# Mutations in a minibinder against a Selaginella leucine-rich repeat protein

The target was the leucine-rich repeat-containing N-terminal plant-type domain-containing protein of *Selaginella moellendorffii*.

Target sequence (possibly a single domain): MSRIDGYSLKDAQALVAFRATVWYDPLNIFASWHVTGVVGEHACNFKGVECDRNLYRIKYVDISGCQLRGIVPAVLGNITLAWGFNLSNNEFMGPIPRGFGRMPNLKYLDLSNNLLTGKEHLQHADLTISWQEACLPMLVGCVT

Starting binder: SDAKHVKLNGKQYFFFEQDDAYYVLVVSEDDGDDYEIYKMKDKEEFDETYKKVKSGEEVELVDH

Backbone model:
């Protein structure tokens, strides 16, 4: 199998793992977030997910304002081509994972208006300035 | 929130019920890259585990 096919499935698996750490989804956002583990599967039809047209790789995830309760797990760092995440305006808890700072393409990360802690906010800035700037609260508002 | 939350010895514990089952999610504060989800055997184990962790007792968790 080509490496591209395997990476599309890995992206989807990372989102399914994220779904497993969210215990309250009143708007049923995650109803479409499932895979069977078959090569060639992708997450591009998952609600809130936008992919690269040619590679079927995840570029952007927006599940902001969905009243979600859970944690934001480090496994999201496996979505290696992701350009942005908007997880703002939910009730996510727990620490902010360091894995975001190792994502080479990440330009936007909006975690504002949540219940996140981090070793009391691990201020261990990643090496990427864009990761820190993406946490600014002026980033994009909610869409469904 | 509907999850019970306890911090103990550098970890955060989240106790929640979903789909008629009981879960404990544990995430390390030192290395936010690690988490584990444990399905409890039943409500009795879930409640006992919560009491122990809330009282400051470290527990050994087994996934069911």
């Amino acid at each position: 199998m080509s490496r591209i096919d395997g990476y599309s499935l890995k992206d989807a698996q990372a989102l399914v793992a994220f779904r497993a750490t969210v215990w309250y989804d009143p708007l049923n956002i995650f109803a479409s977030w499932h895979v069977t583990g078959v090569v060639g599967e992708h997450a591009c039809n998952f609600k809130g997910v936008e992919c690269d047209r040619n590679l079927y790789r995840i570029k952007y995830v927006d599940i902001s304002g969905c009243q979600l309760r859970g944690i934001v797990p480090a496994v999201l760092g496996n979505i290696t081509l992701a350009w942005g995440f908007n997880l703002s305006n939910n009730e996510f808890m727990g620490p902010i994972p360091r894995g975001f700072g190792r994502m080479p393409n990440l330009k936007y990360l909006d975690l504002s208006n949540n219940l996140l802690t981090g070793k009391e906010h691990l201020q261990h800035a990643d090496l990427t300035i864009s990761w820190q700037e993406a946490c600014l609260p002026m980033l994009v508002g909610c869409v469904t | 929130s509907d999850a019970k939350h306890v911090k103990l010895n550098g970890k955060q514990y989240f106790f929640f019920e979903q789909d008629d089952a009981y879960y404990v999610l544990v995430v390390s504060e030192d290395d936010g890259d690690d988490y584990e989800i444990y399905k409890m055997k039943d409500k009795e184990e879930f409640d006992e585990t919560y009491k122990k962790v809330k009282s400051g007792e470290e527990v050994e968790l087994v996934d069911h």

All structures and binding outcomes described here were computed, and none was checked by experiment.

## The central strands and flanking loops

The first mutant combined L25R and D33E. Binder L25 had rested on target T21 and I71, while binder D33 had touched target A74, hydrogen-bonded to the G99 backbone and formed a salt bridge with R102. The pair greatly weakened predicted binding. No reliable pose emerged, possibly because arginine brought charge into a largely nonpolar contact, although D33E may have contributed.

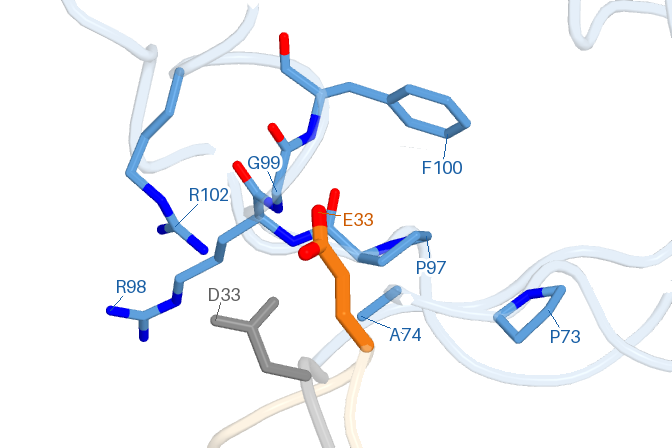
D33E near target A74, G99 and R102, with the mutant overlaid on the earlier pose (old side chain gray, new one orange, target residues blue). Throughout, dashed lines are the polar contacts of just the one model drawn; a bond that most other predictions lack is treated as absent in the text.

L25I alone altered the same leucine beside target T21 and I71. With it in place, predicted binding rose, and this mutant became the current lead. Isoleucine kept both contacts and reached target W23 in this model, while binder I37 lost target T21. The β-branched shape probably fitted this surface better.

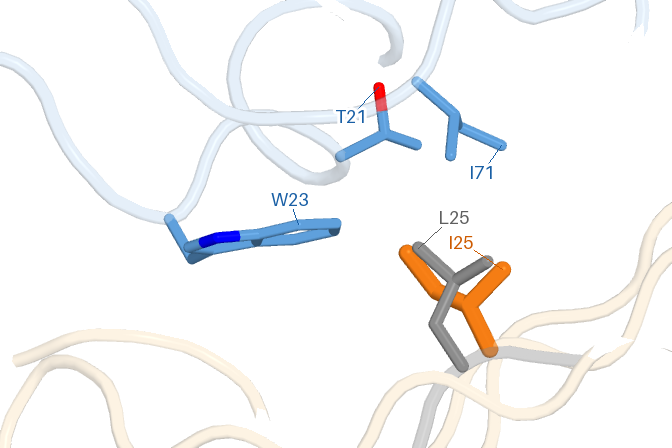
L25I beside target T21, W23 and I71.

D2E and G32F changed binder loops. D2 had formed a hydrogen bond with target W23 and a salt bridge with R69, and G32 a backbone-to-backbone hydrogen bond with target I96. The computed effect was strongly unfavorable. The binder adopted another pose, with E2 lacking a stable partner and F32 meeting target W23, Y24 and R69. The original arrangement may have had no room for a ring at position 32.

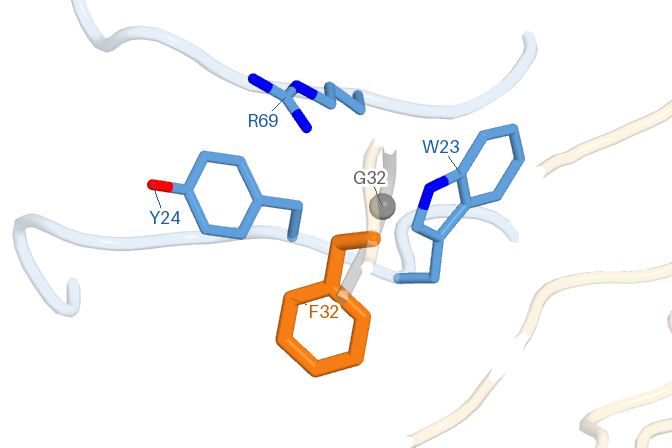
G32F near target W23, Y24 and R69, with the old binder overlaid on the new pose.

F14Y was paired with E29M. Binder F14 had lain against target W23, I71 and M93, whereas E29 had only grazed target P95 and T117. The mutant was predicted to associate far less readily than the current lead. It could not be placed with confidence. A hydroxyl in that hydrophobic patch was a plausible cause, but F14Y was not tested alone.

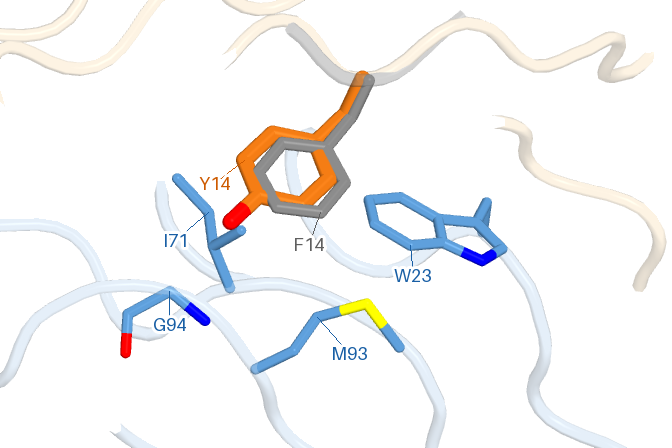
F14Y among target W23, I71 and M93.

## The target backbone near V22 and A74

Q18N and Y35F replaced binder Q18, which had hydrogen-bonded to the backbone of target V22, and Y35, which had covered target I71, P73 and A74. Together they weakened predicted binding. N18 retained the hydrogen bond and F35 exchanged target A74 for T21, small shifts that did not clearly explain the loss.

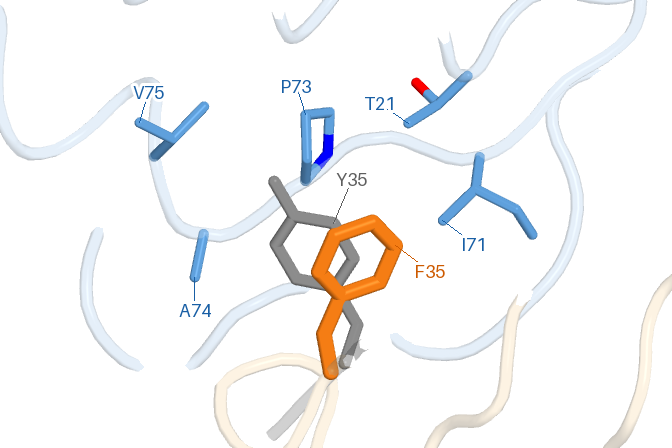
Y35F near target T21, I71, P73 and A74.

Q18K and Y35E replaced the same glutamine at target V22 and tyrosine at target I71, P73 and A74. With both in place, modelled binding rose, and they joined L25I in the current lead. K18 hydrogen-bonded to the backbone of target R19 as well as V22. E35 preserved the packing and added a hydrogen bond to the target A74 backbone. Binder Q12 and F14 also gained target T117 and G94, respectively. The added backbone bonds probably helped, though neither mutation could be credited separately.

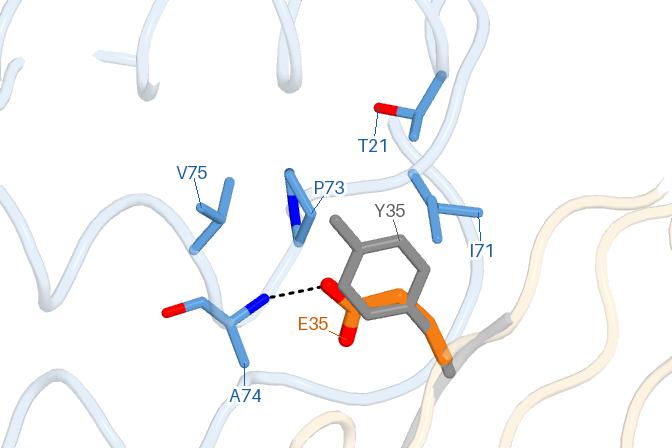
Y35E near target I71, P73, A74 and V75.

## The sheet face and the loop beside target R98

V27A and D31F altered binder V27, which had contacted target P95, and D31, which had leaned on target R98 and formed a salt bridge with it. The computed effect was about neutral, and the lead was retained. A27 still reached P95, and F31 lay against target R98 and H121, suggesting that the salt bridge was replaceable.

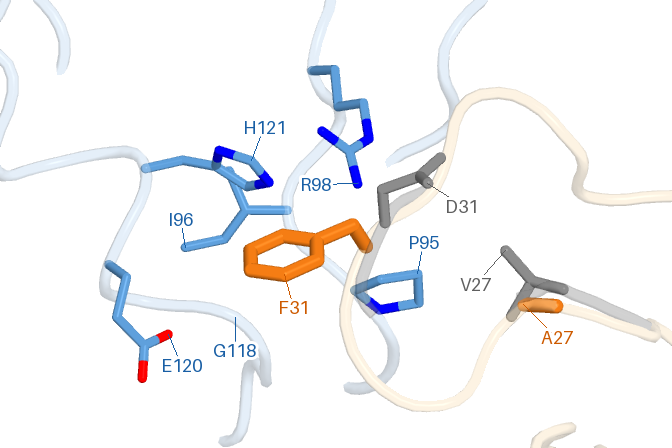
V27A and D31F near target P95, R98 and H121.

I25N and E35D changed the binder isoleucine on target T21 and I71 and the glutamate on target I71, P73 and A74. This mutant was predicted to associate less readily than the current lead. N25 lost T21, while D35 kept the backbone hydrogen bond to A74 but no longer packed against it. A polar amide probably suited position 25 poorly.

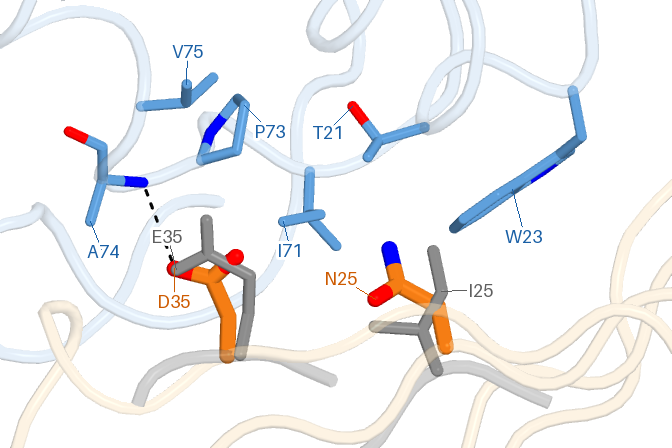
I25N and E35D near target T21, I71, P73 and A74.

H5I and K18W replaced binder H5, which had touched target M93, and K18, the partner of the target R19 and V22 backbone. The pair sharply weakened predicted binding. I5 scarcely reached M93, and W18 rested on target W23 without the lysine's hydrogen bonds. Either loss could have mattered.

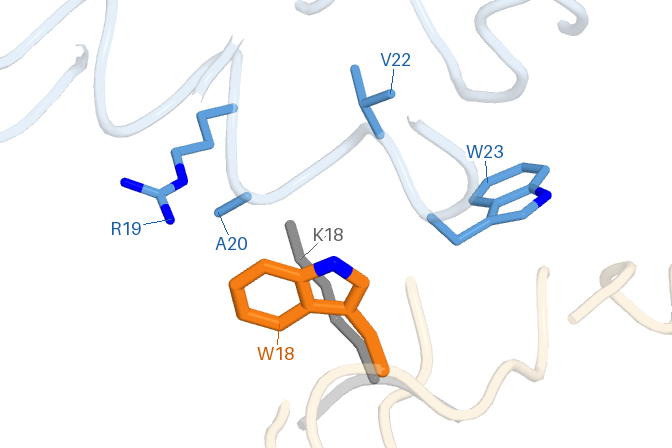
K18W beside target R19, V22 and W23.

S28D and D31E changed binder S28, which had skimmed target P95, and D31, the salt-bridge partner of target R98. With these in place, predicted binding stayed about level, and neither was kept. Both new residues reproduced the old contacts. Binder G32 gained hydrogen bonds to the target backbone as D33 lost its own, perhaps an even exchange.

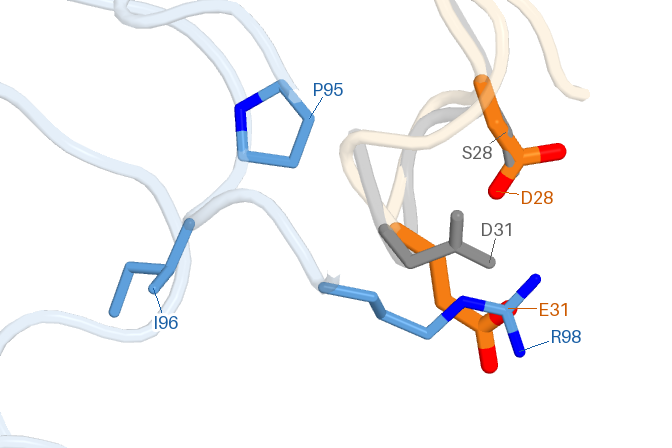
S28D and D31E near target P95, I96 and R98.

E29L accompanied E35D in the next mutant. Binder E29 had brushed target P95, and E35 had engaged target I71, P73 and A74. The modelled effect was roughly neutral, leaving the lead unchanged. L29 settled against P95, and D35 held P73 and the A74 backbone bond. This apparent tolerance of aspartate pointed to I25N as the likelier liability in the earlier pair.

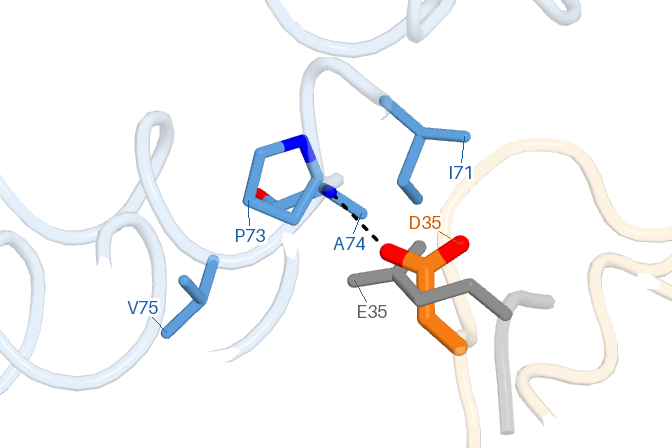
E35D near target I71, P73 and A74.

D30L and D31Y removed acidic side chains from the binder loop, where D30 had grazed target R98 and D31 had paired with its charge. The mutant was predicted to associate about as readily as the current lead and was not adopted. L30 only brushed target P95 and H121, while Y31 lay on target R98 and H121. An aromatic ring again seemed able to stand in for the salt bridge.

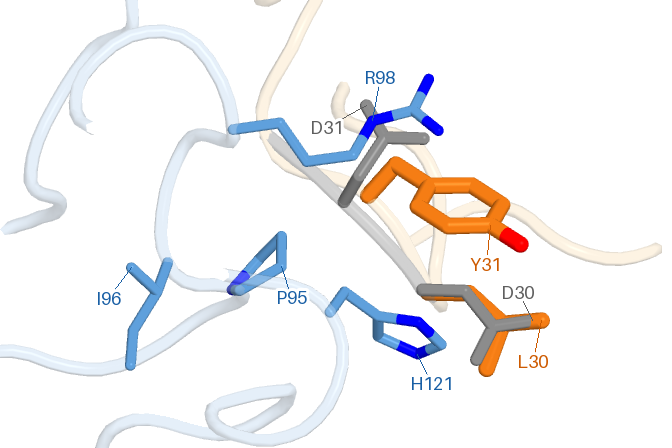
D30L and D31Y near target P95, R98 and H121.

K18M and S28M replaced the binder lysine bonded to target R19 and V22 and the serine at the edge of target P95. They weakened predicted binding. M28 remained peripheral, and M18 traded the backbone hydrogen bonds for contact with target W23. As with tryptophan, nonpolar packing at position 18 appeared to be a poor substitute.

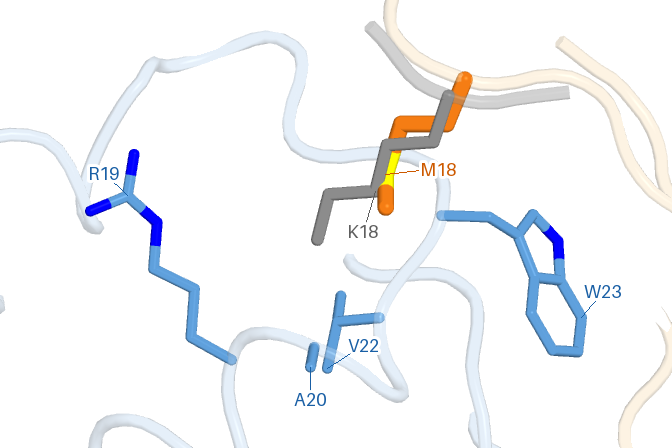
K18M beside target R19, V22 and W23.

I25L and V27L altered the binder side chains on target T21 and I71 and on target P95, respectively. With both leucines in place, computed binding stayed about level, so the lead stood. L25 kept its partners, and L27 reached I71 in addition to P95. That contact may have offset the return to leucine at position 25.

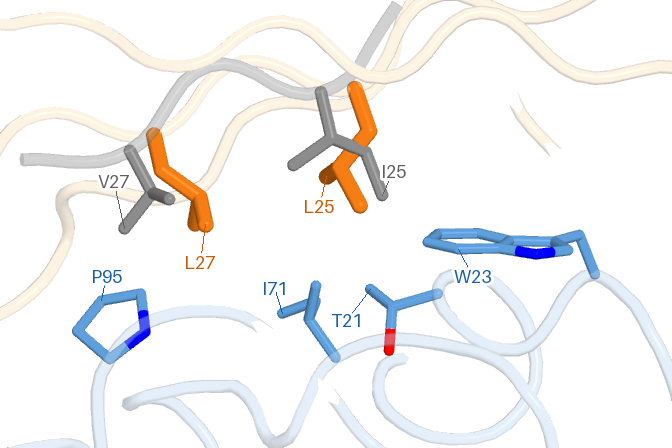
I25L and V27L near target T21, I71 and P95.

G32V was combined with E35V. Binder G32 had lightly touched target A74 and P95 through P97, and E35 had contacted target I71, P73 and A74. The predicted effect was unfavorable. V32 met P95, but V35 retained only I71. Loss of the A74 backbone bond was one likely cost, and valine may also have restricted a loop that relied on glycine's flexibility.

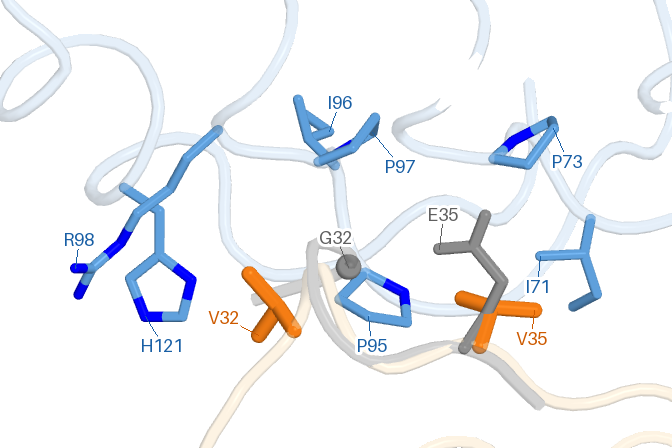
G32V and E35V near target I71, P73 and P95.

## The surface from target P95 to W23

V27I and D33N came next. Binder V27 had rested on target P95. D33 had touched target A74 and R98, hydrogen-bonded to the R98 and G99 backbone and formed a salt bridge with R102. The mutant was predicted to associate more readily than the current lead and replaced it. I27 spanned target I71 and P95, while N33 gave up the aspartate's contacts to touch P95 and hydrogen-bond to the target I96 backbone. Fuller packing, the new backbone bond or both may have accounted for the gain.

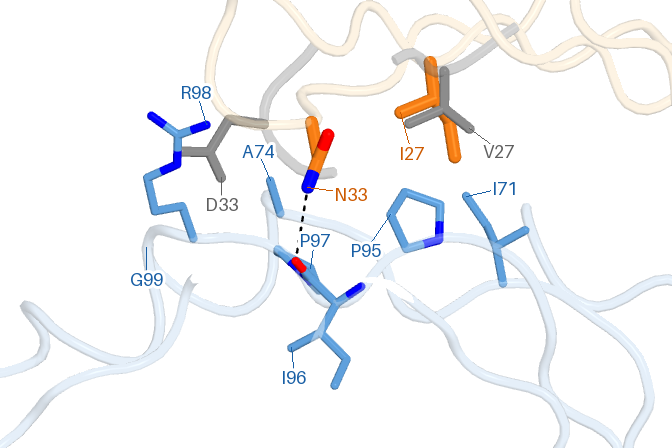
V27I and D33N near target I71, P95, I96 and R98.

F16M replaced the binder ring that had lain against target W23. It weakened predicted binding and was not kept. M16 still touched W23, but binder I25 lost target I71. The rigid ring may have both matched the tryptophan better and supported neighboring packing.

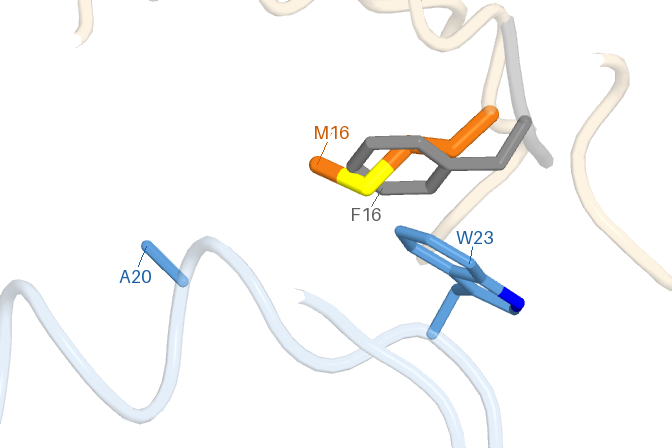
F16M beside target A20 and W23.

## The whole interface

The best design carried Q18K, L25I, V27I, D33N and Y35E. Its interface was modelled with confidence, and its predicted binding was far better than that of the starting binder.

Final binder: SDAKHVKLNGKQYFFFEKDDAYYVIVISEDDGNDEEIYKMKDKEEFDETYKKVKSGEEVELVDH

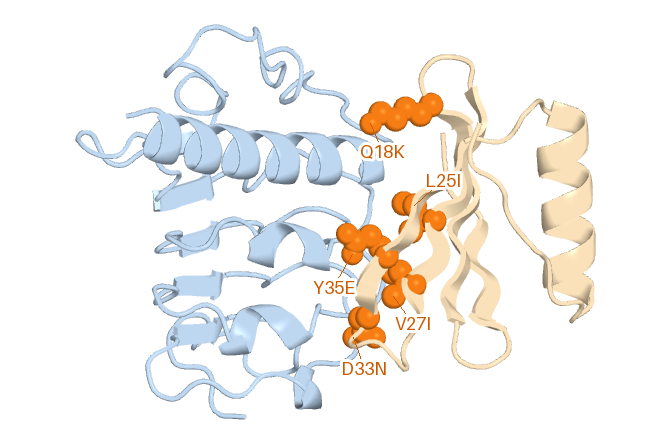
The final complex, with the target pale blue, the binder pale orange and side chains that differ from the start as orange spheres.

The predictions favored a hydrophobic center on the binder, with F14 and F16 against target W23 and aliphatic residues at positions 25 and 27, both isoleucine in the best design, across target T21, I71 and P95. Around it they favored polar side chains that bonded to the target backbone: binder K18 to R19 and V22, binder N33 to I96, and binder E35 to A74 and V75. Binder positions 28 to 31 accepted several substitutions, and salt bridges to target R98 and R102 appeared dispensable.

The predictions disfavored methionine at binder position 16. On the weaker evidence of paired mutations, they also argued against polar or charged residues at 25, tyrosine at 14, nonpolar residues at 18 or 35, and bulky replacements for G32.